The site on the YlbF family regulator from Candidatus Glassbacteria posed a mixed chemical problem. Its largely helical surface interspersed aliphatic and aromatic side chains with amides and charges, so a binder had to cover nonpolar patches without stranding the polar groups beside them.

Target sequence: MDVDSSARELGRLIAQTPEYKYYSQCAKDVDQDEETSRLLQNLKACEQEVMEAQKQGRDISEEMKAAYTRQLQEVQGKSMIKALIASQENYLKLMDKVNQRISEGIRDGAQSRIITNF

Starting 73-residue minibinder: SSFAFKILKQRIAIPAPPGSMSIEELKKEIKELKEILRILESFDKPDYEKIIKQGKAFIRQLENELKAKEENQ

All structures and binding outcomes were computed, and none was tested experimentally. Each variant was made from, and compared with, the current lead, initially the starting design.

## Variant 1: P15M

Predicted binding by the P15M variant far surpassed that of the starting design. In the binder's loop, proline had rested against target Q88, whereas methionine formed a backbone hydrogen bond to target Y23. Removing the proline ring frees an amide NH and relaxes the backbone, which may have allowed this pairing. The variant became the current lead.

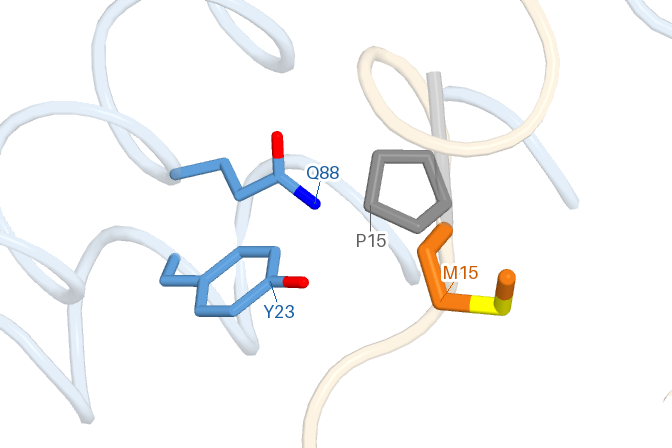
P15M beside target Y23 and Q88, with the old side chain gray, the new one orange and target residues blue. The close-ups each come from a single predicted structure, whose polar contacts are dashed; the description keeps to bonds found in a majority of the models.

## Variant 2: E32R

The E32R variant's modelled affinity appeared far lower than the current lead's. On binder helix 2, glutamate had formed a salt bridge with target K44. Arginine paired instead with target E47, lying against K44 and hydrogen bonding to its backbone. Placing a positive charge beside that lysine plausibly outweighed the new contacts. The substitution was dropped.

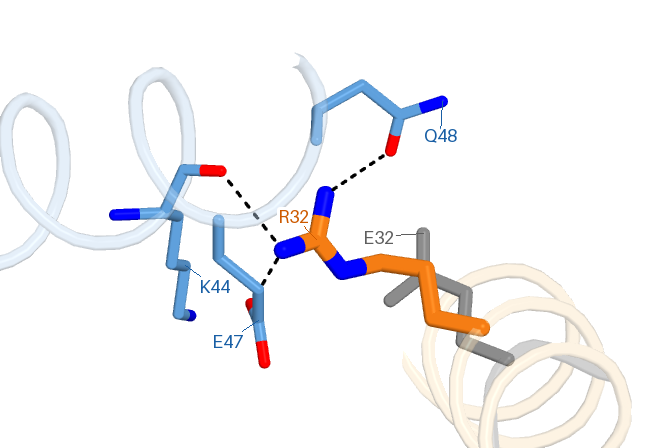
E32R with target K44, E47 and Q48.

## Variant 3: A4M+A16P

Introducing A4M+A16P raised the predicted affinity. On helix 1, methionine packed against target M51 and Q54, which alanine had only grazed, although binder I7 lost contact with M51. In the loop, P16 gained a backbone hydrogen bond to target Y23. Fuller packing, a stiffer loop or both could have helped, and both substitutions were carried forward.

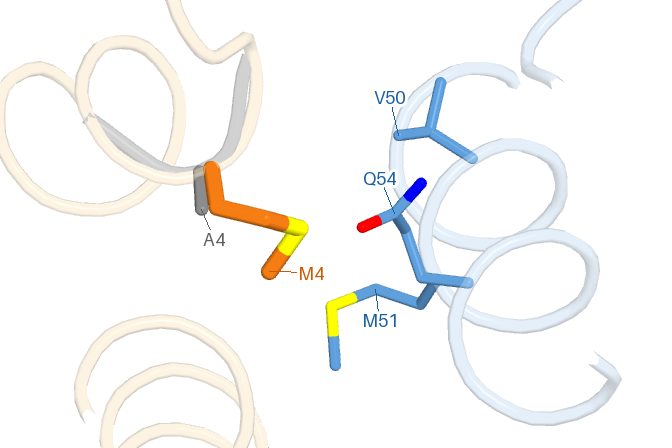
A4M with target V50, M51 and Q54.

## Variant 4: K6E+I7V+P16Y

Carrying K6E+I7V+P16Y, the binder was predicted to bind far less readily. Y16 kept the backbone bond to target Y23, reached A27, D31 and L84, and hydrogen bonded to D31. However, the shorter V7 lost target V50, and binder M4 exchanged target M51 for I60. Binder position 6 remained marginal. Disturbed helix 1 packing may have cancelled any gain in the loop, and the lead was unchanged.

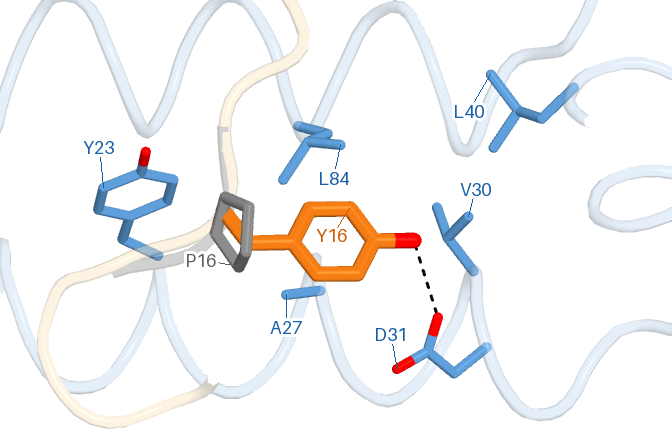
P16Y with target Y23, A27, V30, D31, L40 and L84.

## Variant 5: A13L+E32A

Following A13L+E32A, the binder was expected to bind less tightly. Leucine settled against target I85, which alanine had scarcely reached, but A32 gave up the salt bridge to target K44, and binder P16 lost its backbone bond to target Y23. The added nonpolar contact apparently did not repay these losses. Neither substitution was kept.

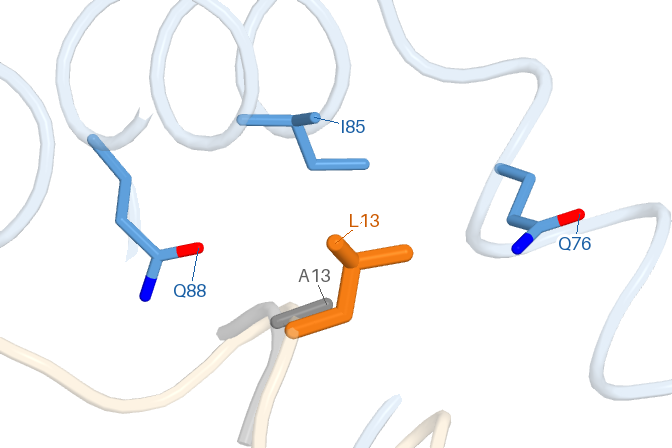
A13L with target Q76, I85 and Q88.

## Variant 6: A13L+P18W+E32Y

The A13L+P18W+E32Y mutant was predicted to bind less avidly than the current lead. L13 engaged target I85 and Q88, while Y32 traded the salt bridge for packing on target K44, Q48 and M51 and a hydrogen bond to E47. W18, however, lost proline's contacts with target Y20 and Y91, and binder I14, P16 and P17 also shed contacts. A loosened loop was a plausible cause, and the variant was set aside.

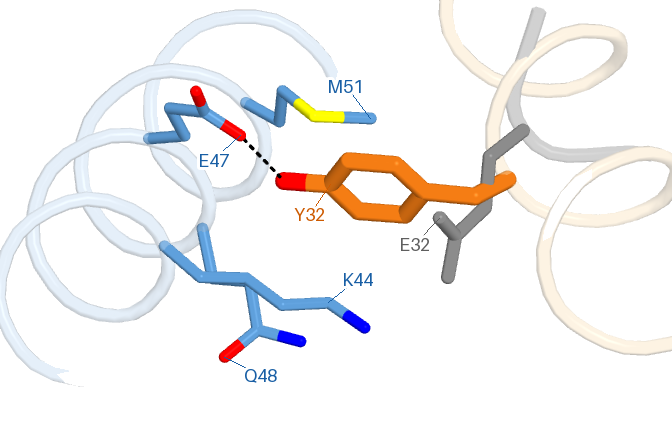
E32Y with target K44, E47, Q48 and M51.

## Variant 7: F3L+A13P

Computed binding by the F3L+A13P variant trailed far behind that of the current lead. Binder F3 had nestled among target I60, K65 and Y68, and A13 had skimmed target I85 and Q88. The variant could not be placed reliably, so its contacts were unknown. Removing the aromatic ring or putting proline into helix 1 could each have been responsible. Both substitutions were discarded.

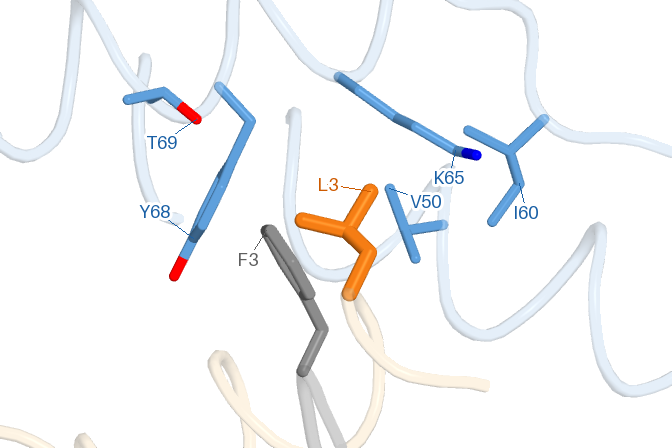
F3L with target V50, I60, K65, Y68 and T69.

## Variant 8: P16F+P18V+E32Y

The P16F+P18V+E32Y variant's modelled affinity seemed far lower than the current lead's. F16 reached target A27, V30, L40 and L84 but lacked the backbone bond to Y23. V18 made no lasting contact, and binder P17 left target Y20 and S24. Y32 exchanged target K44 for E47 and M51. New hydrophobic contact again appeared a poor trade for the loop's existing fit, and the lead stood.

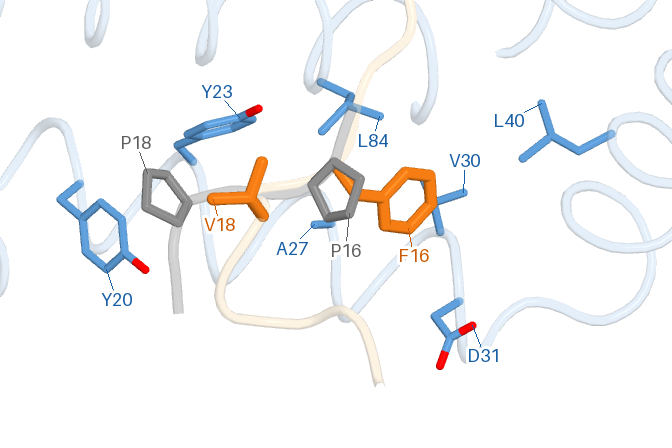
P16F and P18V with target Y20, Y23, A27, V30, D31, L40 and L84.

## Variant 9: A68I

Introducing A68I left the predicted affinity about the same. Neither residue at this helix 3 position made steady contact with the target, which probably explained the indifference. The substitution was not retained.

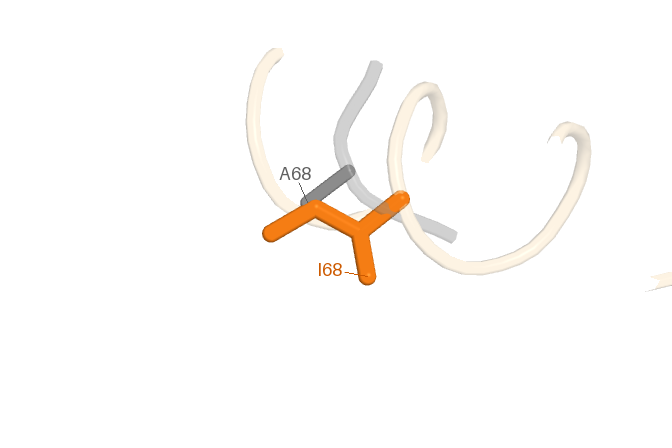
A68I, with no target residue near enough to be drawn.

## Variant 10: I12L+G19Q+E32M

With I12L+G19Q+E32M, the binder was predicted to bind more readily. L12 preserved the backbone bond to target Q88. Q19 hydrogen bonded to target Y20, which glycine had only brushed, and M32 replaced the salt bridge with packing on target M51. These gains apparently outweighed binder P17 leaving target A27 and binder P18 leaving target Y20 and Y91. No substitution could be credited alone, and all three entered the current lead.

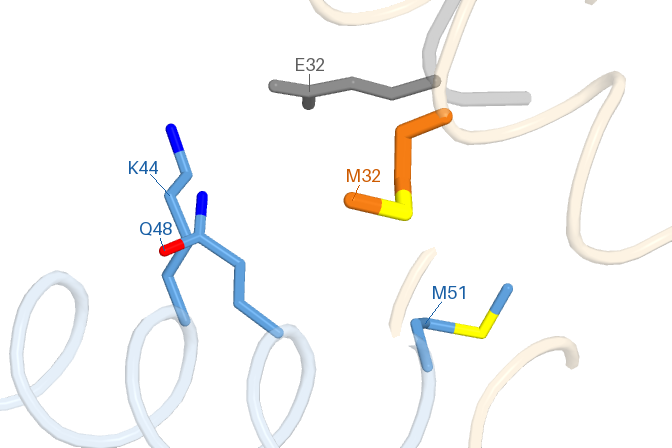
E32M with target K44, Q48 and M51.

## Variant 11: F3D+M32R+I39T

After F3D+M32R+I39T, the binder was expected to bind far less tightly. Aspartate lost phenylalanine's contacts with target V50, I60, K65 and Y68. R32 moved from target M51 to E47, and T39 kept target Q54 but lost M51. Each substitution put a polar group where a nonpolar one had packed, so all may have contributed. None was kept.

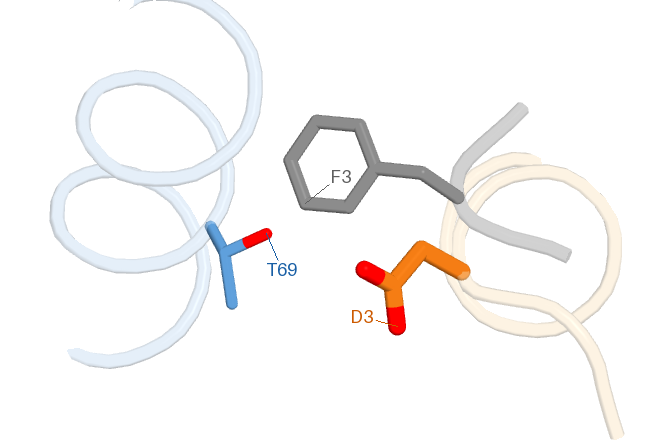
F3D near target T69, with the old binder laid onto the new pose.

## Variant 12: I14T

The I14T mutant was predicted to bind much as the current lead did. Threonine, β-branched like isoleucine, maintained the contact from helix 1 to target I85, suggesting that a smaller, partly polar side chain sufficed here. The lead retained I14.

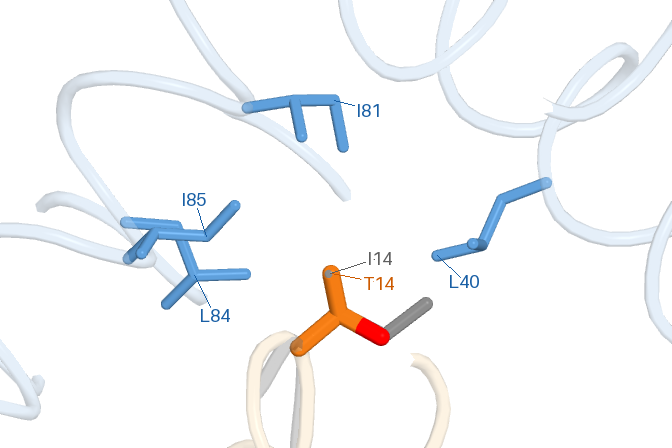
I14T with target L40, I81, L84 and I85.

## Variant 13: L12M+P17V+E35F

Predicted binding by the L12M+P17V+E35F variant fell far below that of the current lead. M12 kept the backbone bond to target Q88, while V17 held target Y23 and S24 but lost Y20. On helix 2, F35 covered target M51, Q54 and K55 where glutamate had made little contact, and binder I39 lost M51. A more flexible loop or crowding around that methionine might have been the cause. The variant was rejected.

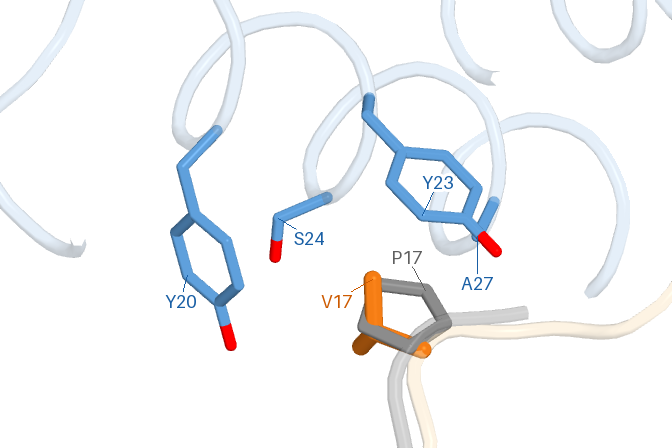
P17V with target Y20, Y23, S24 and A27.

## Variant 14: I39L

The I39L variant's modelled affinity appeared about equal to the current lead's. Leucine lay against target M51 and Q54 as isoleucine had, although binder M4 lost Q54. The exact branching seemed unimportant at this helix 2 position, and I39 stayed.

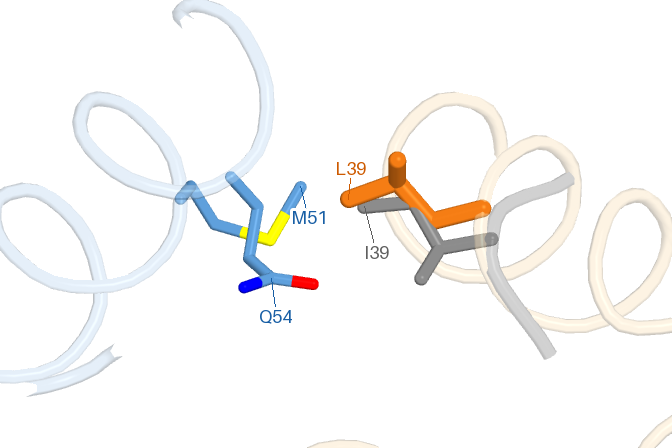
I39L with target M51 and Q54.

## Variant 15: F3W+M15S+P17D

Introducing F3W+M15S+P17D sharply lowered the predicted affinity. W3 contacted the same target residues as phenylalanine. S15 kept the backbone bonds to target Y23 and Q88 and added a hydrogen bond to Q88, while D17 hydrogen bonded to target Y20, Y23 and S24. Binder I39, however, lost target M51 and Q54. The contacts did not readily explain so large a drop, though tryptophan's bulk or the cost of desolvating aspartate may have mattered. The lead was unchanged.

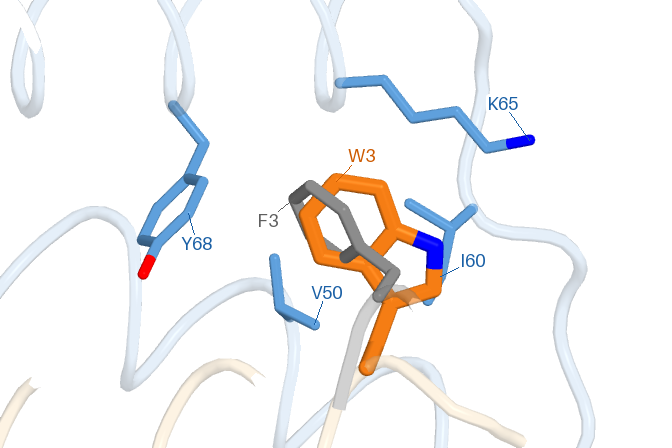
F3W with target V50, I60, K65 and Y68.

## Variant 16: K6Q+I39V

Bearing K6Q+I39V, the binder was predicted to bind about as before. Q6 leaned on target Y68 as lysine had, suggesting that the charge was dispensable. The shorter V39 kept target Q54 and lost M51 without evident net cost. Neither substitution was adopted.

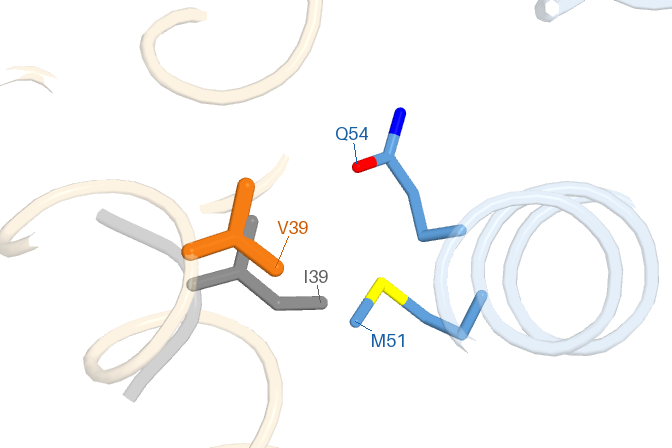
I39V with target M51 and Q54.

## The resulting design and the target's preferences

The best design was variant 10, which carried A4M+I12L+P15M+A16P+G19Q+E32M. It was predicted to bind far better than the starting design, and its interface was modelled with confidence.

Final sequence: SSFMFKILKQRLAIMPPPQSMSIEELKKEIKMLKEILRILESFDKPDYEKIIKQGKAFIRQLENELKAKEENQ

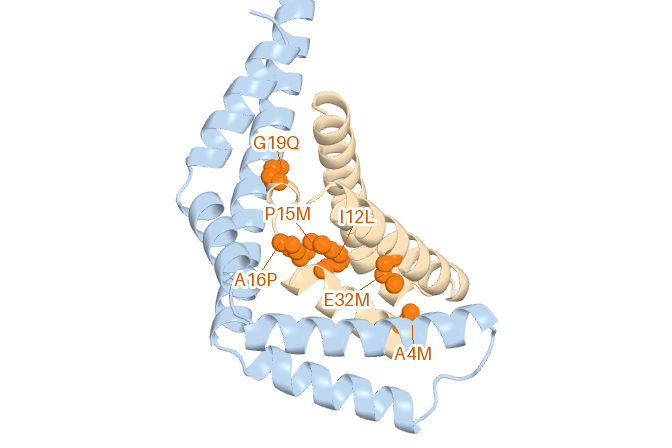
The final complex, with the target pale blue, the binder pale orange and side chains that differ from the start as orange spheres.

The predictions favored a largely nonpolar face on binder helix 1, with phenylalanine at position 3 against target V50, I60, K65 and Y68, flanked by methionine at 4 and isoleucine at 7. Binder Q10 and R11, never varied, supplied polar partners for target Q76 and E47. On helix 2, nonpolar M32, I36 and I39 surrounded target M51.

Toward target Y20, Y23 and Q88, the models favored backbone hydrogen bonds from binder positions 12, 15 and 16, with methionine rather than proline at 15, prolines at 16 to 18 and glutamine at 19. Binder positions 6, 14 and 39 tolerated modest changes.

The clearest thing to avoid was arginine at binder position 32. Variants replacing binder F3, A13 or the prolines at 16 to 18 were also disfavored, although each carried other substitutions. Extra aromatic packing or hydrogen bonds brought no predicted benefit in several variants that gave up established contacts.